A tryptophan on a strand of the target, a bacterial DUF6915 domain-containing protein, is the landmark of the site that this antibody Fv covers. Every structure and outcome described here is a prediction, with no binding measurements behind it.

Target sequence: MKSWHHCKSSVRHFGGIEEDYIKIHQWFDRTKDHYADIRHRALRHHTLGIKQCEDKFGEVICNADNKWVPVRSIAEQHIREDIGFIPSVQDWLKEMKPAKWMVSTRKNILKTKKLM

Starting design: VH: EVQLVQSGAELKKPGESLKISCKASGYSFTDYFIVWVRQMPGEGLEWMGSINTRYSIARYSLSFEGRVTFSVDKSTTTAYLQWSSLKVSDSAIYYCARWPTRLRLEDNDFPWGQGTLVTVSS VL: DIVMTQSPSSLSASVGDRVTITCRASQSIGFFLNWYQQKPGKAPKVLIYAASNLQSGIPSRFSGSGSGSHFTLTISSLQPEDFATYYCQEFTRLNNATFGQGTKVEIK

Co-folded model of the target and the binder:
């Protein structure tokens, strides 16, 4: 549902057809499959997510009008439509405090050796 | 291995029709454009247009609109260039090439066919 | 239509020379430009794509620079196999891309 809205907006901004953009927009939205509340967007809706999108889909795509469209522009459009701005990873992480389990400990290492 | 193998040289007369082929192998045919380029004897390269192989949608440069037809057969992974009525001025080498639908920072490739010589003379 | 103008139309050079070929577009084309090499009787091949990216398998003596409307292909140390004709090509609209007229690099 939200992916098709983003696709219609991409057609308005860049031309072509909705099928040109659907896989990119779905890629951003599929984080719902891993976390069932709005915070699933922390996984891809940020500046690193834009780079990851470029790594997956390329720097530019050719649309149905034979025009080259920057994938960065499509990704930024998606994130701005969802959030109102483009956060950094740091913007997301500042709401998360460091925890003891985030750091390797001798206990974790010994536990792994026993399982081996 | 990616290969584009074009059909053999053609000797034709003005007014005849012609359909030349570009057989693609070694990759997913519907993931890439096929483009056509003309080179007249002793001259430079001229871009003729492109065909989206997934949707079979051809688009032509302004110089070639209405003069040629591009088509594809997905089942044989073959692209075609055709004329309904050849002119002497159509005498040239015609290349097909594979063109990506997206450009990556790395690992882009632009394979070309070997060319098809078309000679039109009375 | 976009006009692509190459300079020079031809040049003579010796093995080891640094060779520079320029290409100008009649309007801004961003980075949507390829450089090609063509030897007699052979299909063209891409050397540089998107203005500055070296095609896999092409020697590092080839480099491209520029954006917008002014582009340069450089061969830092010309080799015997580099005597060929070179083309720039804009592709802002894939169906209506335009080649430059070519630059022939000949042995001196």
């Amino acid at each position: 549902m939200k992916s098709w809205h983003h696709c219609k907006s991409s057609v308005r901004h860049f031309g072509g057809i909705e099928e040109d953009y659907i896989k990119i927009h779905q890629w951003f939205d599929r984080t719902k499959d891993h976390y069932a509340d709005i915070r699933h967007r922390a996984l891809r809706h940020h500046t690193l997510g834009i780079k990851q999108c470029e790594d997956k889909f390329g720097e530019v795509i050719c649309n149905a009008d034979n025009k080259w469209v920057p994938v960065r522009s499509i990704a930024e459009q998606h994130i701005r439509e969802d959030i109102g701005f483009i956060p950094s990873v740091q913007d997301w992480l500042k709401e998360m405090k460091p925890a003891k389990w985030m750091v390797s400990t001798r206990k974790n290492i010994l536990k792994t050796k026993k399982l081996m | 291995e990616v290969q584009l193998v074009q059909s053999g040289a053609e000797l034709k007369k003005p007014g005849e029709s012609l359909k030349i082929s570009c057989k693609a192998s070694g990759y997913s045919f519907t993931d890439y454009f096929i483009v056509w380029v003309r080179q007249m004897p002793g001259e430079g390269l001229e871009w003729m247009g492109s065909i989206n192989t997934r949707y079979s949608i051809a688009r032509y440069s302004l110089s070639f609109e209405g003069r040629v037809t591009f088509s594809v057969d997905k089942s044989t992974t073959t692209a075609y260039l055709q004329w309904s009525s050849l002119k002497v001025s159509d005498s040239a080498i015609y290349y097909c090439a594979r063109w990506p639908t997206r450009l990556r920072l790395e690992d882009n490739d632009f394979p070309w066919g070997q060319g098809t010589l078309v000679t039109v003379s009375s | 239509d976009i006009v692509m103008t190459q300079s020079p139309s031809s040049l003579s050079a010796s093995v080891g020379d640094r060779v520079t070929i320029t290409c100008r577009a009649s309007q801004s084309i961003g980075f949507f430009l390829n450089w090609y090499q063509q030897k007699p009787g052979k299909a063209p091949k891409v050397l540089i794509y998107a203005a500055s990216n070296l095609q896999s398998g092409i020697p590092s003596r080839f480099s491209g620079s520029g954006s917008g409307s002014h582009f340069t292909l450089t061969i830092s140390s010309l080799q015997p196999e580099d005597f060929a004709t070179y083309y720039c090509q804009e592709f802002t609209r894939l169906n209506n891309a335009t080649f430059g007229q070519g630059t022939k690099v000949e042995i001196k």

Residues are numbered sequentially along each chain, not by an antibody scheme. The tryptophan, target Trp68, lies among heavy Trp99 and Leu103 and light Phe32 and Phe91. The heavy CDR3 backbone pairs with that of target Glu59, Val60 and Cys62, while heavy Ser50 and light Leu94 and Asn95 hydrogen-bond to target Asn66.

## Variant 1

Heavy S50K and L103S with light L94A come out far behind the starting design in the prediction. The original serine bonds to target Asn66, heavy Leu103 rests against target Val60 and Trp68, and light Leu94 covers target Cys62 and Asn66. No reliable complex emerges for the variant. Lost packing and a crowded lysine are both plausible causes.

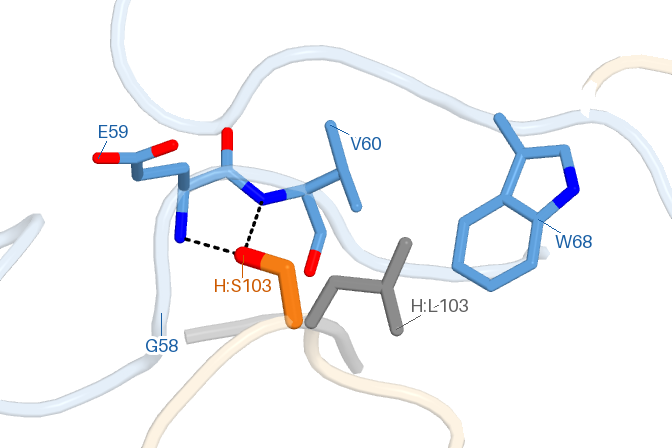
Heavy L103S near target Val60 and Trp68, with the old side chain gray, the new one orange and the target blue. Only one of the repeated predictions is pictured each time, with dashes for its possible hydrogen bonds; a bond that most other predictions lack is treated as absent in the text.

## Variant 2

Light N95S is expected to hurt. Asparagine lies against target Asn66 and bonds to it through its backbone, whereas serine only grazes it, perhaps because it is shorter. Heavy Arg104 also loses its hydrogen bond to the backbone of target Asp55.

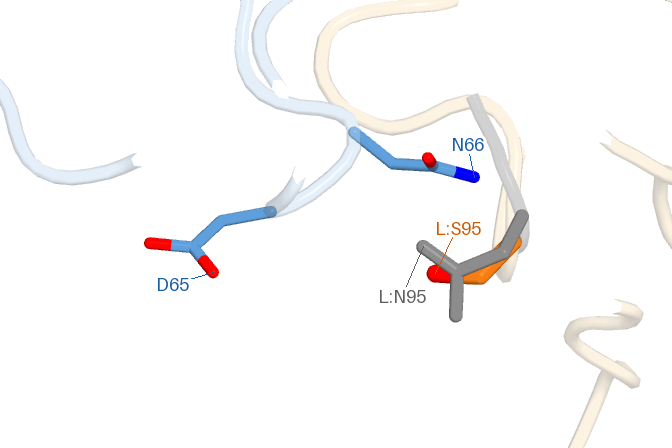
Light N95S beside target Asp65 and Asn66.

## Variant 3

With heavy R102Y and light T92L, predicted binding is reduced. Tyrosine keeps arginine's packing against target Phe57 and Ile61, light position 92 stays at the fringe, and heavy Tyr55 gains contact with target Ile17 and Glu19. These contacts do not explain the decline.

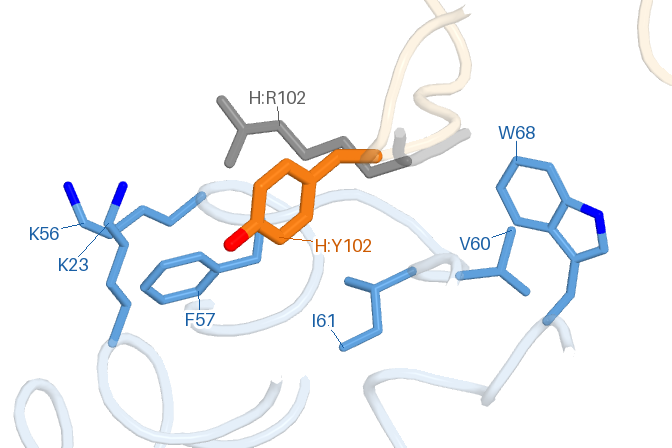
Heavy R102Y with target Phe57 and Ile61.

## Variant 4

Heavy Y55K sharply reduces predicted binding. This CDR2 tyrosine has no consistent contact with the target, yet with lysine there the antibody cannot be placed with confidence. An indirect role, such as supporting the loop, is possible but unproven.

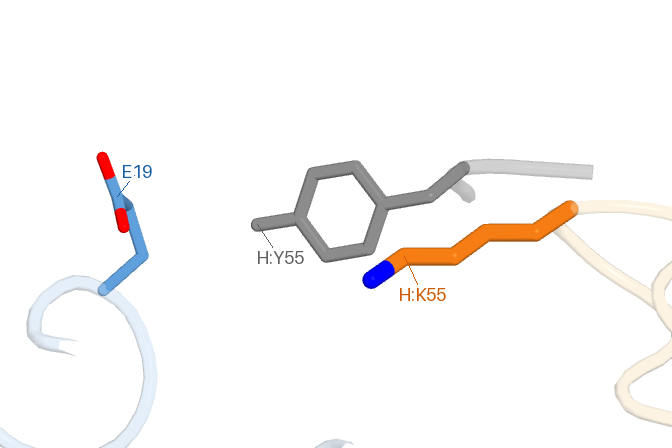
Heavy Y55K near target Glu19.

## Variant 5

Light L94R is expected to hurt badly. The CDR3 leucine sits against target Cys62 and Asn66 and pairs its backbone with the latter; arginine yields no dependable binding geometry. Together with the alanine in Variant 1, this suggests that the spot suits a medium-sized nonpolar side chain.

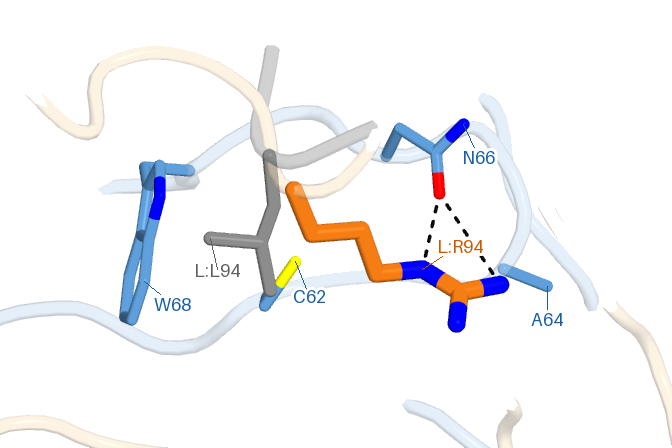
Light L94R among target Cys62, Ala64, Asn66 and Trp68.

## Variant 6

Heavy L105F and D107R with light F32L come out ahead in the prediction. Where heavy Leu105 only brushes target Glu59, phenylalanine lies against it and adds a backbone hydrogen bond, and neighbouring heavy Arg104 now meets target Gly58. Heavy position 107 has no lasting contact before or after. Light Leu32 keeps target Trp68 but gives up Val60.

The broader ring may seat heavy CDR3 more closely, though no single mutation can take the credit. All three carry forward as the running best.

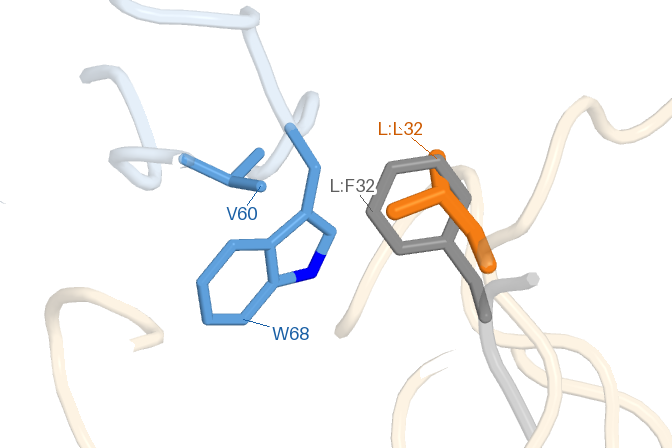
Light F32L beside target Val60 and Trp68.

## Variant 7

Heavy R102Y alone leaves predicted binding about unchanged. In the running best, arginine hydrogen-bonds to the backbone of target Phe57 and rests on Ile61. Tyrosine keeps only the Ile61 contact, which seems sufficient in this setting, but the mutation is not adopted.

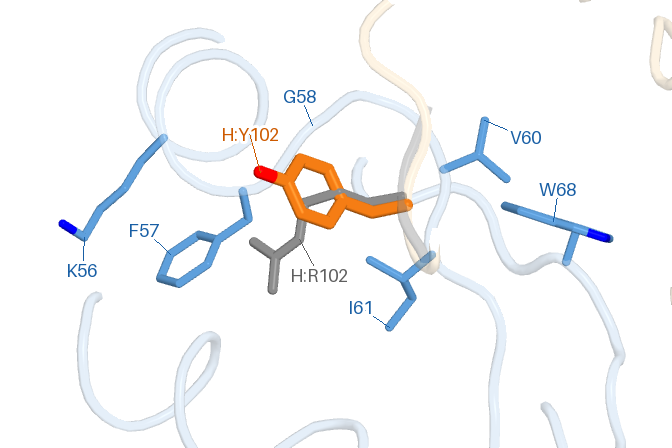
Heavy R102Y near target Phe57, Gly58 and Ile61.

## Variant 8

Pairing heavy R102Y with light F91L puts the variant far behind in the prediction, with no trustworthy structure to inspect. Light Phe91 ordinarily presses against target Trp68 and bonds to it through its backbone. Since R102Y alone is neutral here, suspicion falls on F91L or the combination: leucine may be a poor substitute for a flat ring beside tryptophan.

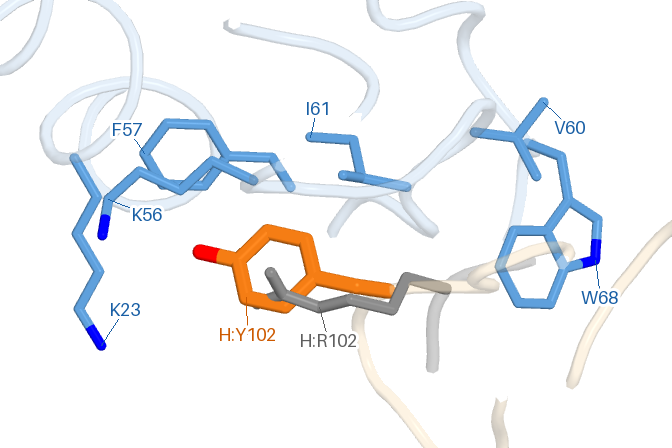
Heavy R102Y with target Lys56, Phe57 and Ile61.

## Variant 9

Predicted binding drops steeply with heavy R59K, L103V and F105I. Beforehand, heavy Arg59 bonds to the backbone of target Ala64, heavy Leu103 spans target Val60 and Trp68, and heavy Phe105 covers target Glu59. The new arrangement is too uncertain to read. Each replacement keeps the charge or nonpolar character but shortens the reach, so shape may matter at one or more of these positions.

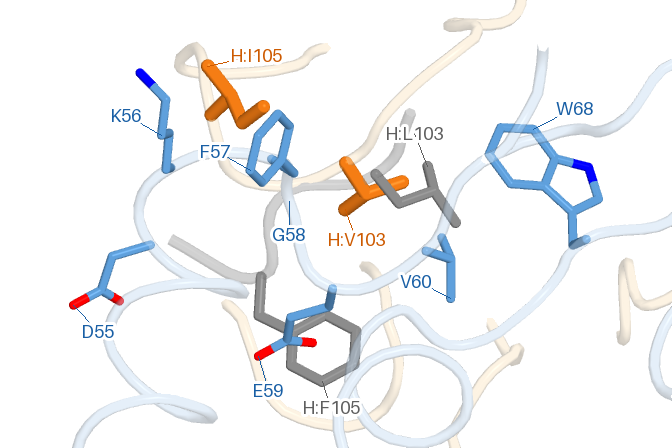
Heavy L103V and F105I near target Glu59, Val60 and Trp68.

## Variant 10

Light R93I is expected to help. The arginine lies against target Lys67, bringing positive charges together, while isoleucine just skims target Asp65 and Asn66. Relief of repulsion is the likely benefit. Heavy Arg102 also gains packing against target Phe57, and light Asn95 now bonds to target Asn66 through its side chain instead of its backbone. This becomes the running best.

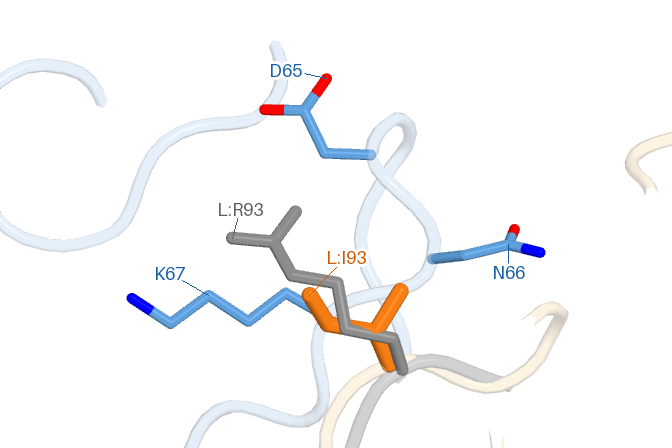
Light R93I beside target Asp65, Asn66 and Lys67.

## Variant 11

On the updated running best, heavy R102Y reduces predicted binding. Arginine now both bonds to and lies against target Phe57, and tyrosine loses both interactions, retaining only Ile61. Having more to lose may explain the difference from Variant 7: a mutation's effect depends on its surroundings.

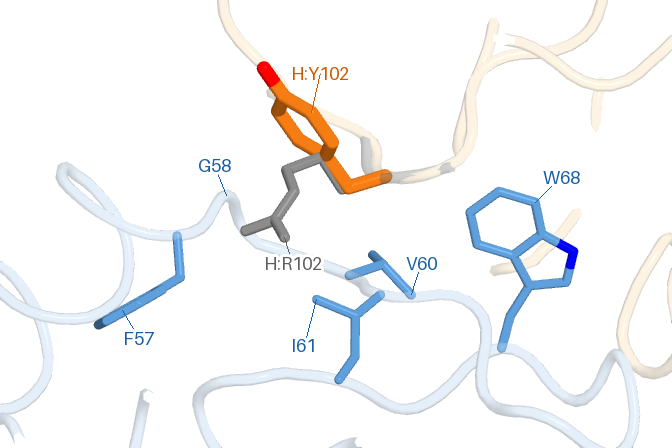
Heavy R102Y beside target Phe57 and Ile61.

## Variant 12

Heavy R102Y with light T92L comes out behind in the prediction. Tyrosine again lets go of target Phe57, while leucine preserves the backbone pairing that light Thr92 now has with target Trp68. Leucine apparently adds nothing that offsets the loss.

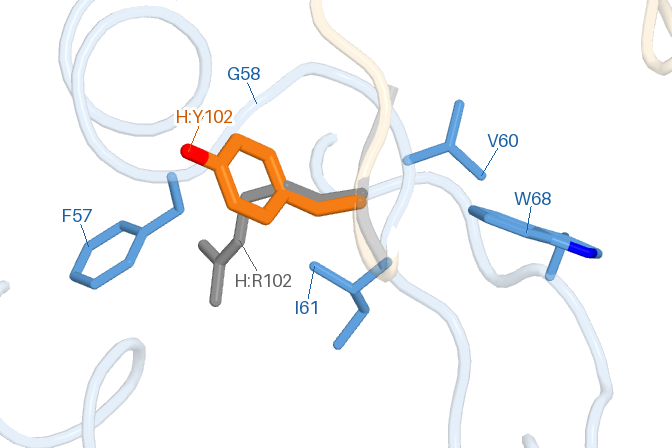
Heavy R102Y with target Phe57, Val60 and Ile61.

## Variant 13

Heavy T101I and light T92L together are expected to hurt. Isoleucine maintains threonine's backbone bond to target Cys62, but light Leu92 loses the backbone pairing with target Trp68 and makes only glancing contact. That loss may contribute, although the same leucine keeps the bond in Variant 12.

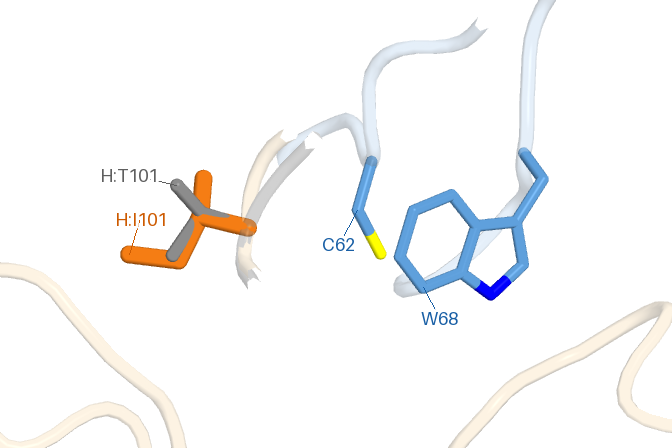
Heavy T101I near target Cys62 and Trp68.

## Variant 14

Heavy W99F, T101I and R102Y finish roughly level with the running best in the prediction and are not kept. Heavy Phe99 still meets target Trp68, heavy Ile101 still pairs with target Cys62, and heavy Tyr102 touches target Phe57 and Ile61 without arginine's hydrogen bond. Elsewhere, bonds to target Asp55 and Trp68 disappear, light Leu94 leaves that tryptophan, and heavy Arg54 approaches the like-charged target Lys23. Why these changes cost so little is unclear.

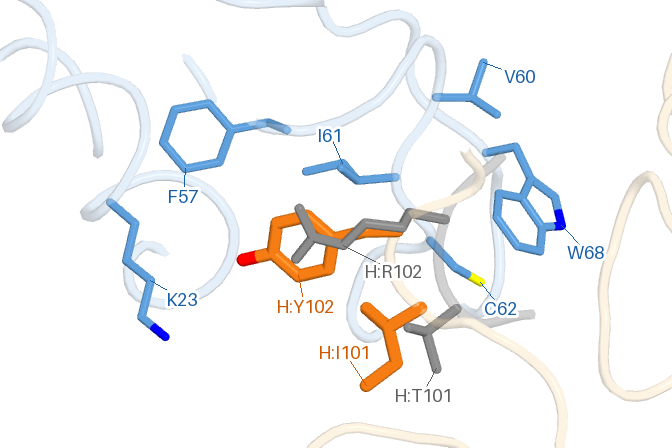
Heavy R102Y and T101I near target Phe57, Ile61 and Cys62.

## Variant 15

Light F91Y makes no appreciable difference to predicted binding and is not adopted. Tyrosine reproduces phenylalanine's packing and backbone bond with target Trp68, consistent with the ring being the useful feature.

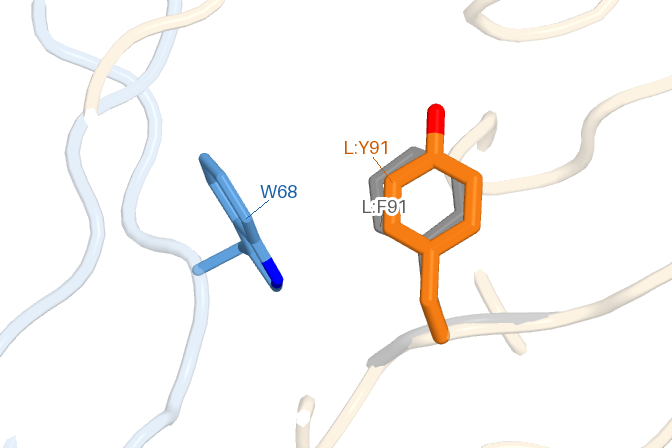
Light F91Y beside target Trp68.

## Variant 16

With heavy E106G and light F91Y, predicted binding is improved, and both mutations are kept. Light position 91 holds the same contacts with target Trp68, and heavy position 106 has no stable contact as either residue. Because F91Y alone is neutral, the gain probably comes from E106G or the pairing. The contacts offer no explanation, though glycine could let the loop relax, and it removes a negative charge from a loop that meets target Glu59.

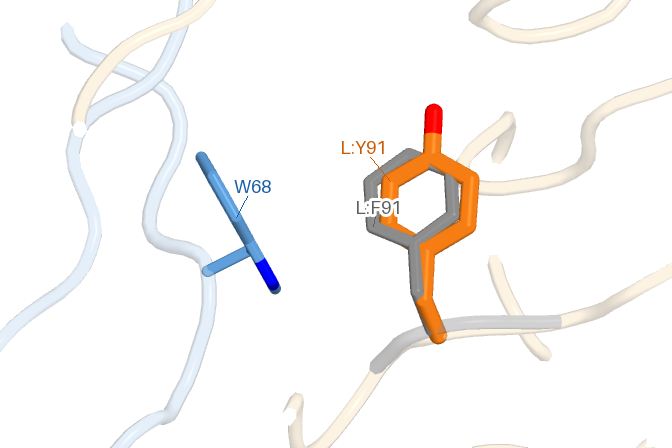
Light F91Y with target Trp68.

## What this target wants

Variant 16 is the best design overall, far ahead of the start in the prediction. It carries heavy L105F, E106G and D107R and light F32L, F91Y and R93I.

Final design: VH: EVQLVQSGAELKKPGESLKISCKASGYSFTDYFIVWVRQMPGEGLEWMGSINTRYSIARYSLSFEGRVTFSVDKSTTTAYLQWSSLKVSDSAIYYCARWPTRLRFGRNDFPWGQGTLVTVSS VL: DIVMTQSPSSLSASVGDRVTITCRASQSIGFLLNWYQQKPGKAPKVLIYAASNLQSGIPSRFSGSGSGSHFTLTISSLQPEDFATYYCQEYTILNNATFGQGTKVEIK

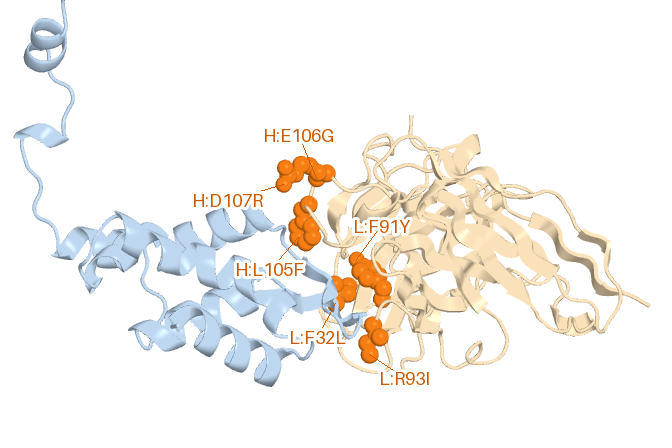
The whole final complex, with the target pale blue, the binder pale orange and side chains that differ from the start as orange spheres.

The predictions favor a nonpolar enclosure for target Trp68, with aromatic rings at light 91 and heavy 99 and leucine at heavy 103. They also favor heavy CDR3 running backbone to backbone along target Glu59 to Cys62, with arginines at heavy 102 and 104 bonding to the backbone of the adjoining helix. Phenylalanine at heavy 105 and glycine at heavy 106 belong to favorable combinations, though neither is tested alone. Around target Asn66, the preferred set is leucine at light 94 and asparagine at light 95, supported by heavy Ser50 and Arg59. Light 93, near target Lys67, fares better as an uncharged isoleucine.

The predictions argue against positive charge at light 93 or 94, lysine in place of heavy Tyr55, and shortening several packing side chains at once. Tyrosine at heavy 102 is neutral at best, and every combination containing leucine at light 92 falls behind.